The target is a MafI family immunity protein from Gammaproteobacteria, or possibly one domain of it. Its site is a mostly helical surface where acidic side chains lie among tyrosines and a few other residues.

The target's sequence is MFADRIIMFGKRFEGRLDPVLLSGALDYIVYNEESLAFEVLCDHICEYDILITSEEYDEAIRLVEDIGFDLREGPFKYLLSLRK

The starting design, a minibinder of 85 residues, reads GLLSSEEIEAMSIKEKIEASEELLAEDEGIDAEKAKTLILLLGRAMKMKTPEAGEKRPEVAKLRSDLVSKLRDAGRREEAREALQ

The predicted pose of the binder on its target:
Amino acid sequence: MFADRIIMFGKRFEGRLDPVLLSGALDYIVYNEESLAFEVLCDHICEYDILITSEEYDEAIRLVEDIGFDLREGPFKYLLSLRK
Amino acid sequence: GLLSSEEIEAMSIKEKIEASEELLAEDEGIDAEKAKTLILLLGRAMKMKTPEAGEKRPEVAKLRSDLVSKLRDAGRREEAREALQ
């Protein structure tokens, strides 16, 4: 179960990511689709060039690994380029 | 060719999903016409208000993420952003 971690991670982007996009991504947790919620959130972070801290990057990578995503696929491989 | 806007509007949520899966599965990549068709299919599917569409929303969003990833990998950022709208 990763829902609380994904919510906490997503809330850090209040003020940096459009709130409609943020809530839209996190809403998939209500559908019991927590892995999809995280993937969509990362899609938004990448497509809107949202810079992230080293702490945010580290937690995102831990989530990728813990959920079972492939770091080389989807948005996840691009996150390093967004680390400030 | 591919589907017109009017044909897409008339499709059920199941038909939109199946058409999107078929286009995404093609080995030849995603040319501009296929990308435009996929963006319309998935965008309309995300906006459908029927109970079945609500139940299938996560499946549609997953296909949209797949399209976005392919467009992003190809450097087609404007189309990737359009697909996420």
């Amino acid at each position: 179960m990763f829902a609380d971690r994904i919510i906490m991670f997503g809330k850090r982007f209040e003020g940096r990511l459009d709130p409609v996009l943020l809530s839209g991504a996190l809403d998939y947790i209500v559908y019991n689709e927590e892995s999809l919620a995280f993937e969509v959130l990362c899609d938004h972070i990448c497509e809107y060039d949202i810079l992230i801290t080293s702490e945010e990057y580290d937690e995102a990578i831990r989530l990728v690994e813990d959920i079972g995503f492939d770091l080389r696929e989807g948005p996840f491989k691009y996150l390093l380029s967004l680390r400030k | 060719g591919l589907l017109s806007s009017e044909e897409i509007e008339a499709m059920s949520i199941k038909e939109k999903i199946e058409a999107s899966e078929e286009l995404l599965a093609e080995d030849e990549g995603i040319d501009a016409e296929k990308a435009k068709t996929l963006i319309l299919l998935l965008g309309r599917a995300m906006k459908m208000k029927t109970p079945e569409a609500g139940e299938k929303r996560p499946e549609v969003a997953k296909l949209r993420s797949d399209l976005v990833s392919k467009l992003r990998d190809a450097g087609r950022r404007e189309e990737a952003r359009e697909a996420l709208q």

The binder meets the site mainly through its fourth and fifth helices, running from the target's Y28 and Y31, across its acidic E39, D43, E47 and D49, to its K77 and Y78. Nothing here is measured: every structure and every effect on binding is a computed prediction. Each mutant is made from the baseline, meaning the best design so far, and is compared with it.

What happens if the starting design takes R72Q and L84Y? The mutant is expected to be a much weaker binder. In the baseline, the binder's R72 forms salt bridges with target D43 and E47, while its L84 rests against target D43, H44 and E47. Glutamine gives up the charge and tyrosine needs more room. Either could be responsible, but the mutant cannot be placed reliably on the target, so its own contacts are unknown.

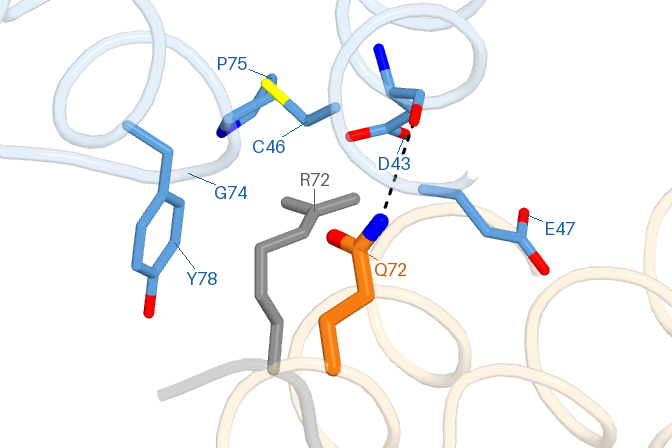
R72Q is shown near target D43, E47 and Y78, with the old side chain gray, the new one orange and the target's residues blue. The close-ups each come from a single predicted structure, whose polar contacts are dashed; a bond that most other predictions lack is treated as absent in the text.

How does the binder respond to D73E with R81K? A far weaker binder is expected. Binder D73 pairs with target K77 and hydrogen-bonds to target Y78, and binder R81 reaches the target's D49 and the backbone of its E47. Both charges survive, which suggests that length or shape matters at one position or both, though no dependable structure shows where.

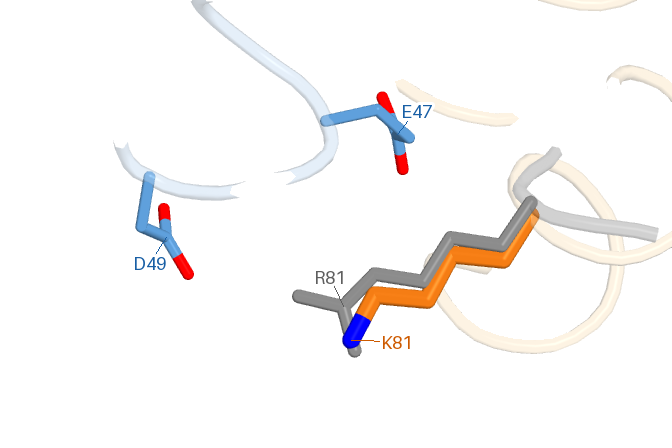
The binder's R81K appears beside target E47 and D49.

And what of two histidines, A80H and R81H? This mutant, too, is expected to be a much weaker binder, and its placement is uncertain. The binder's small A80 sits against target E47, where a ring may be hard to accommodate. Histidine at 81, shorter than arginine and mostly neutral, is unlikely to keep the salt bridge to target D49. The two effects cannot be separated.

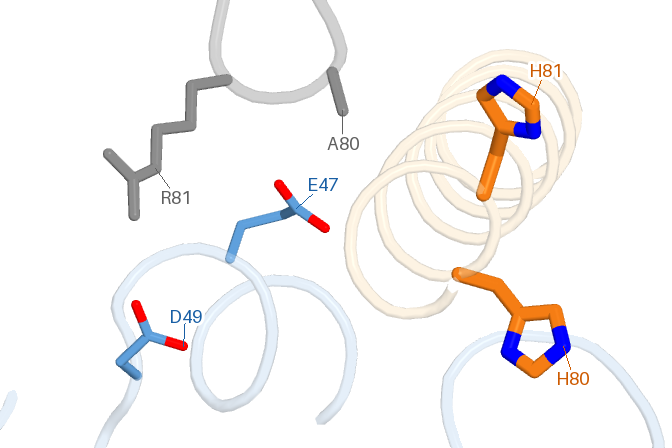
A80H and R81H are laid onto the baseline's pose near target E47 and D49.

Where do A61K and R81M take the design? They give what is expected to be a far weaker binder, with no clear way of docking. The binder's A61 lies against target Y28, and lysine brings a long, positive side chain to that spot. Methionine at 81 offers a flexible nonpolar chain without arginine's polar contacts. Either change, or their combination, could account for the result.

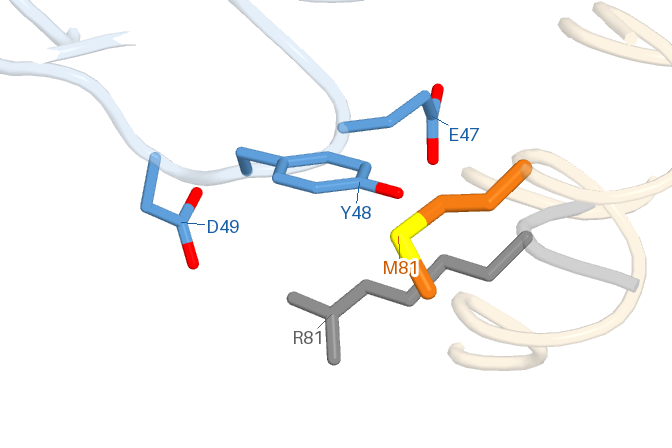
R81M is drawn with the target's E47, Y48 and D49.

What follows from E33N and R81E in the binder? Again the expectation is a much weaker binder. The binder's E33, in its third helix, has no lasting contact with the target, so suspicion falls on position 81, where glutamate would face the target's acidic E47 and D49. Repulsion is a reasonable inference, although the mutant yields no trustworthy complex to confirm it.

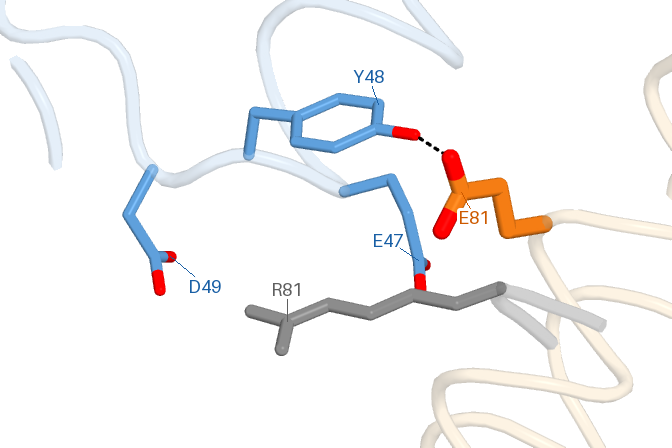
Target E47, Y48 and D49 are shown around the binder's R81E.

What do S65Y, R81K and Q85T do together? The result is expected to be a far weaker binder, and it finds no settled position. In the baseline, binder S65 hydrogen-bonds to target D43, and binder Q85 to target Y48. Tyrosine may be too large for the space at 65, and threonine may be too short at 85, but no change is tested alone.

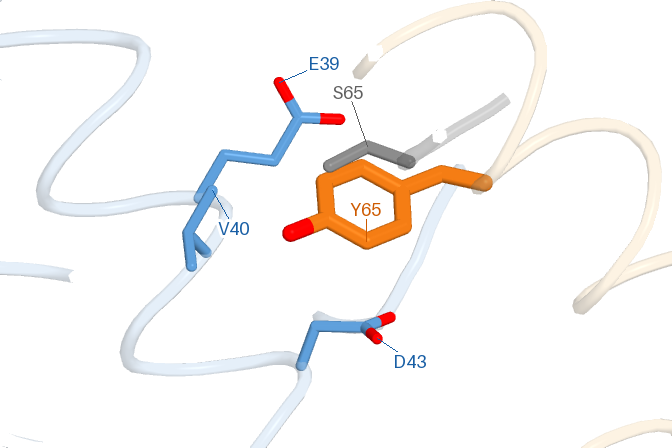
S65Y is seen opposite target E39, V40 and D43.

How about G54I, S65T and R81K? This mutant is expected to be a much stronger binder, and it becomes the baseline, with all three changes carried forward. Where the binder's G54 only grazes target Y31, I54 makes a backbone hydrogen bond to it. T65 trades serine's hydrogen bond to target D43 for packing against target E39. K81 gives up arginine's contacts with target E47 and D49 and lies against target Y48.

Other binder residues respond as well: A61 gains contact with target L36, K62 forms a salt bridge with target E33, and D66 no longer sits close to the like charge of target E39. Replacing glycine may steady the fourth helix, and threonine's extra methyl may help it seat differently. The credit belongs to the set, but arginine at 81 is evidently dispensable in this setting.

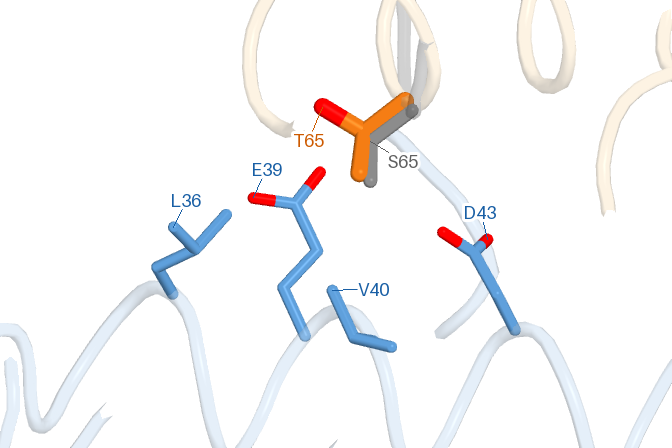
S65T is shown with target L36, E39, V40 and D43.

What happens when this baseline takes K62L and D73E? A much weaker binder is expected. Leucine at 62 still touches target L36 but cannot form lysine's salt bridge with target E33. Glutamate at 73 keeps the bridge to target K77 yet loses the hydrogen bond to target Y78, perhaps because the extra carbon misplaces its carboxylate. Each change thus preserves part of a residue's role and drops a polar interaction.

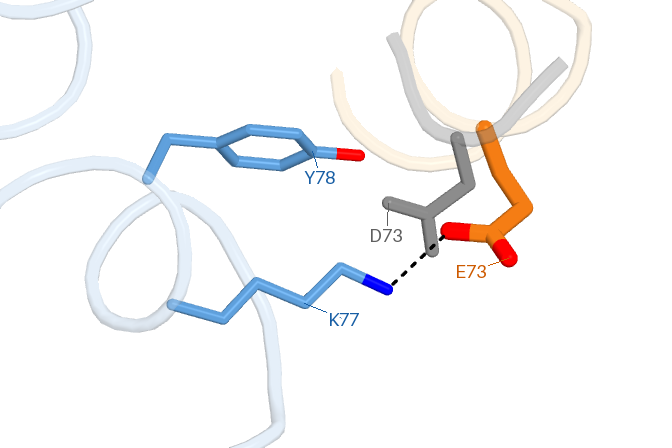
The binder's D73E appears next to target K77 and Y78.

How does the pair D73R and R77K fare? It is expected to make a far weaker binder, with no reliable docking. Arginine at 73 puts a positive charge where aspartate pairs with the target's K77, so attraction may turn to repulsion. The binder's own R77 bridges to target E47 and D49 and hydrogen-bonds to the backbone of target C46, a spread of partners that lysine's smaller tip may not cover.

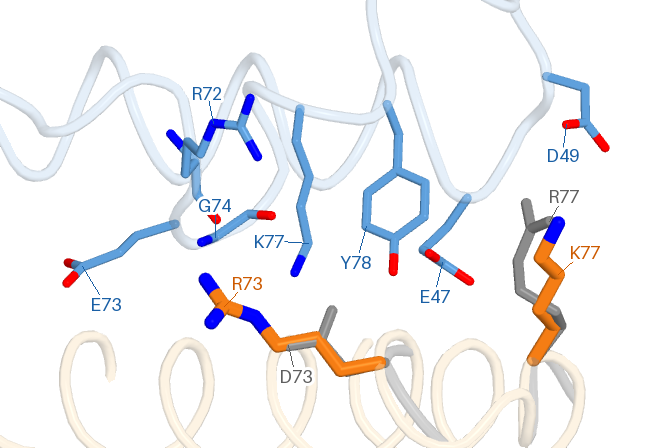
The binder's D73R and R77K are laid onto the baseline's pose near the target's E47, D49, K77 and Y78.

What comes of R57T, R72F and Q85I? The mutant is expected to be a much weaker binder, and its contacts cannot be read with confidence. In the baseline, binder R57 leans on target Y31, while Q85 only brushes target Y48. R72 seems to have the most to lose: phenylalanine might still lie against target P75 and Y78, but it has no charge to offer target D43 and E47.

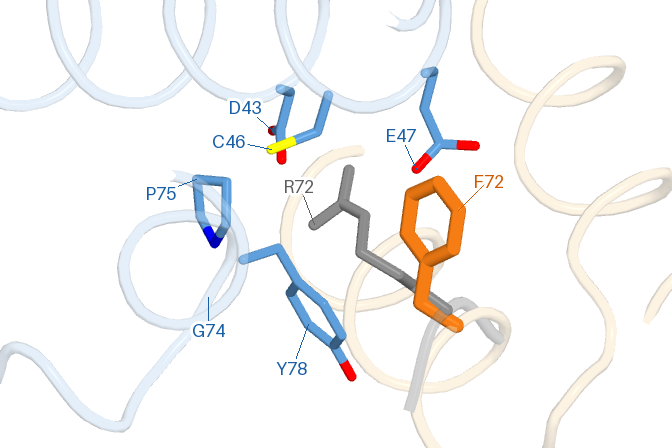
R72F is overlaid on the baseline's pose among target D43, E47, P75 and Y78.

What if the changes are R72H and K81Y? The expectation is a far weaker binder, without a well-defined complex. Histidine lacks arginine's reach and dependable charge, so the salt bridges to target D43 and E47 are probably lost. Tyrosine at 81 also puts a rigid ring where flexible lysine lies along target Y48, and it may share the blame.

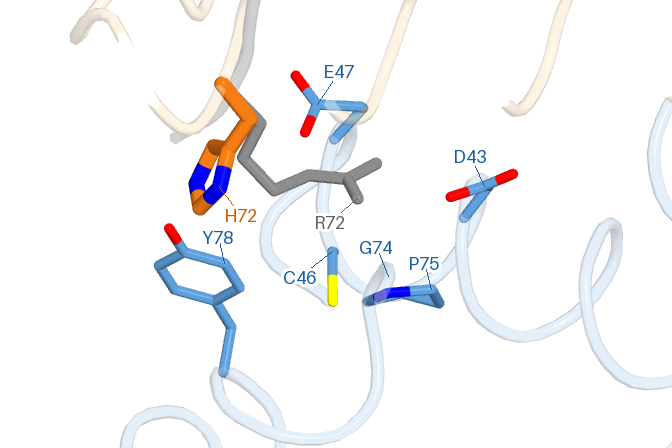
R72H is placed on the baseline's pose beside target D43, E47, P75 and Y78.

Where do I54L and V68D lead? To a mutant expected to be a much weaker binder, whose position is unresolved. The bond from binder I54 to target Y31 is a backbone one, which leucine could in principle keep. Binder V68 hardly meets target D43, but aspartate there would set acid beside acid, and it suits a helix poorly. Even a marginal position may be sensitive to charge.

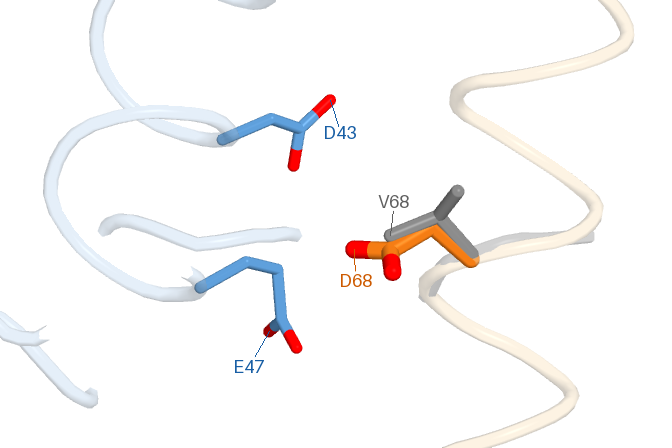
V68D is laid onto the baseline's pose near target D43 and E47.

What is the effect of R64Y, A80R and L84R? A far weaker binder is expected, and no convincing arrangement emerges. Binder R64 skims target Y28 and V40, A80 skims target E47, and L84 fits against target D43, H44 and E47. Arginines might seem natural beside those acids, but a likely difficulty is that they need more room than alanine and leucine. The new ring at 64 could also interfere.

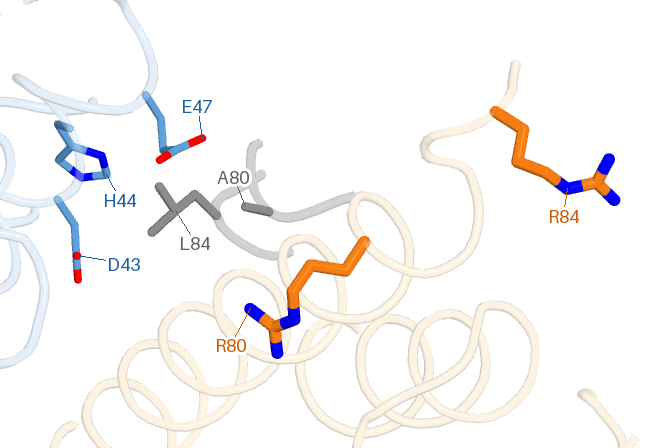
A80R and L84R are superimposed on the baseline's pose with target D43, H44 and E47.

How do T65S and D73E play out? Small as they are, they give what is expected to be a much weaker binder, with no secure placement. Serine restores the starting residue and removes a methyl from the side chain lying against target E39. Glutamate at 73 may again disturb the bond to target Y78. D73E has now appeared in three mutants predicted to bind far more weakly, though never alone.

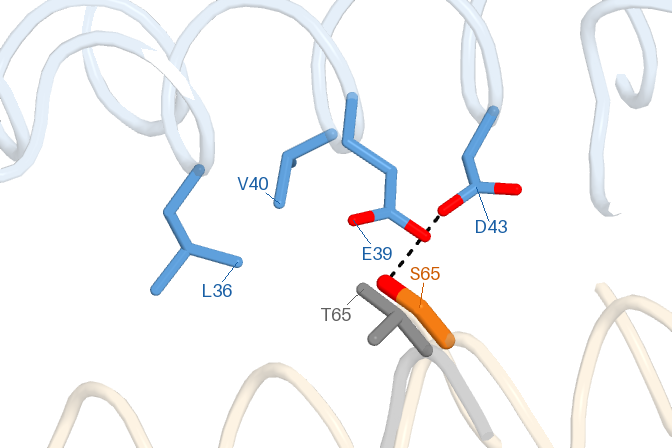
T65S is drawn facing target L36, E39, V40 and D43.

What about P58V, V68D and K81N? This mutant is expected to be a far weaker binder, and how it would sit is unclear. The binder's P58 nestles among target Y28, Y31 and E33, and valine may not reproduce the fit of proline's ring against tyrosines. Aspartate at 68 again risks repelling target D43, while asparagine at 81 offers target Y48 less nonpolar surface than lysine does.

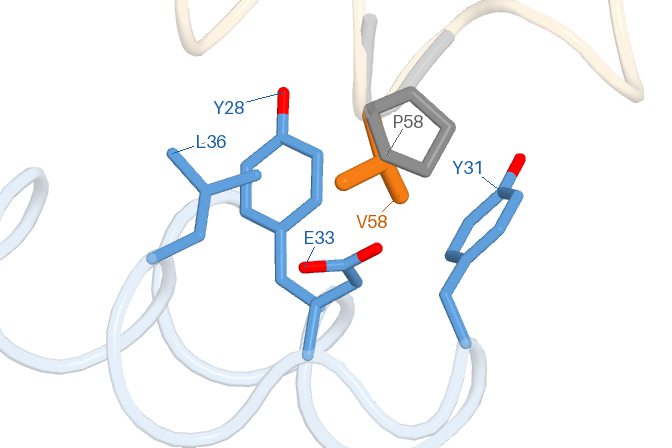
P58V is set onto the baseline's pose among target Y28, Y31, E33 and L36.

How does the design respond to R57K, R77M and K81I? It is expected to be a much weaker binder, and no dependable complex results. Methionine cannot replace the salt bridges from binder R77 to target E47 and D49, and with K81I the fifth helix sheds two positive charges near an acidic patch. That is a plausible cause, although lysine at 57 may also fit target Y31 differently.

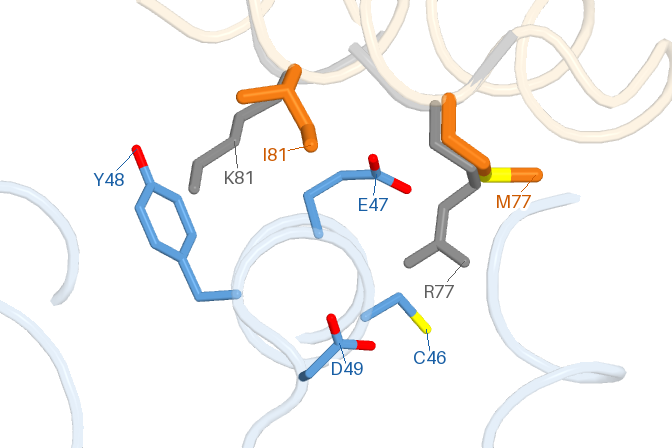
R77M and K81I are overlaid on the baseline's pose near target C46, E47, Y48 and D49.

What do A61E and D66V bring? The mutant is expected to be a stronger binder, and both changes pass into the new baseline. Glutamate at 61 keeps alanine's contacts with target Y28 and L36, extends to target V40 and adds a hydrogen bond to Y28. Its carbon chain and polar tip seem well matched to that mixed surface. Neither aspartate nor valine at 66 holds a steady contact, so the contacts say nothing about its share, though removing an acid offsets the charge added at 61.

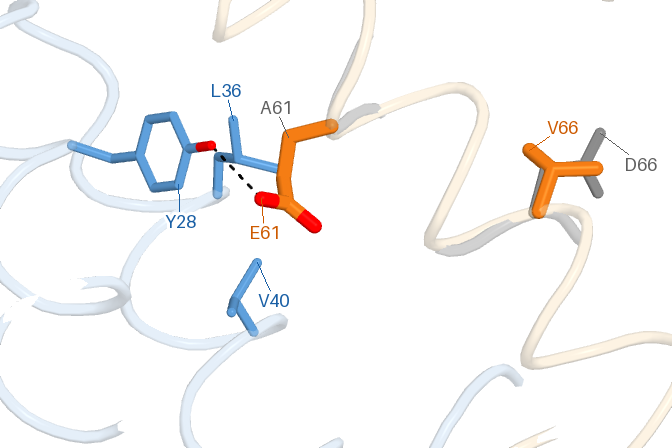
A61E and D66V are shown with target Y28, L36 and V40.

What happens with R57E, E61D and R72K? A far weaker binder is expected, with no reliable placement. Aspartate at 61 may be too short for glutamate's contacts with target Y28 and V40, and R57E reverses a charge beside target Y31. Lysine at 72 stays positive but lacks the broad, flat group with which arginine spans target D43 and E47. Any of these could contribute.

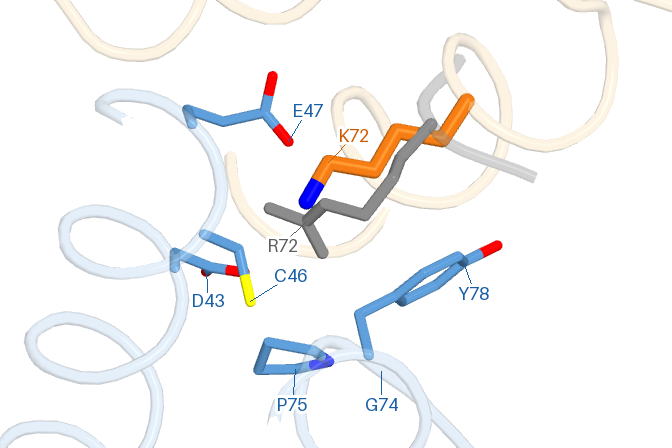
R72K is laid onto the baseline's pose among target D43, E47, P75 and Y78.

And how do E55V, R57T and D73Q fare? The mutant is expected to be a much weaker binder. Valine at 55 loses a faint contact with target Y31, and threonine at 57 leaves that ring and just grazes target Y28. Neutral glutamine at 73 keeps neither the salt bridge to target K77 nor the hydrogen bond to target Y78. Binder I54 also loses its bond to target Y31, and binder R72 its contact with target P75, suggesting that both ends of the interface loosen.

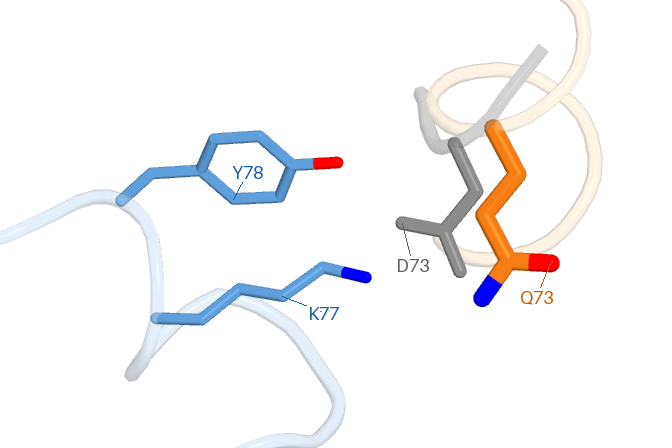
The binder's D73Q is seen with target K77 and Y78.

The best design overall therefore carries G54I, A61E, S65T, D66V and R81K. It is expected to be a much stronger binder than the starting design, and its interface is predicted with confidence.

Its sequence is GLLSSEEIEAMSIKEKIEASEELLAEDEGIDAEKAKTLILLLGRAMKMKTPEAIEKRPEVEKLRTVLVSKLRDAGRREEAKEALQ

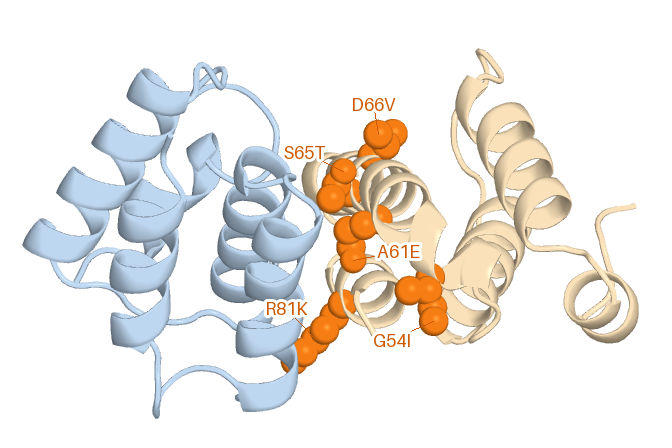
The whole final complex is shown with the target pale blue, the binder pale orange and the side chains that differ from the start as orange spheres.

What, then, does this target want from a binder? At the center, the predictions favor arginine at binder position 72, spanning target D43 and E47, and aspartate at 73, meeting target K77 and Y78. In the fifth helix they favor arginine at 77 for target D49 and leucine at 84 against target D43, H44 and E47, with lysine at 81 and the terminal glutamine at 85 engaging target Y48.

Along the fourth helix, they favor side chains that fit the target's Y28 and Y31: isoleucine at 54, arginine at 57, proline at 58 and glutamate at 61. Lysine at 62 pairs with target E33, and a compact threonine at 65 lies against target E39.

The predictions disfavor mutants that replace binder R72, D73 or R77, even with a like charge, that put acids at 68 or 81, or that add bulk at 65, 80 or 84. Since every change comes with others, these preferences are inferences from combinations. Together they suggest that matching this target's charges is only a beginning, and that each side chain also needs the length and shape to meet its partner.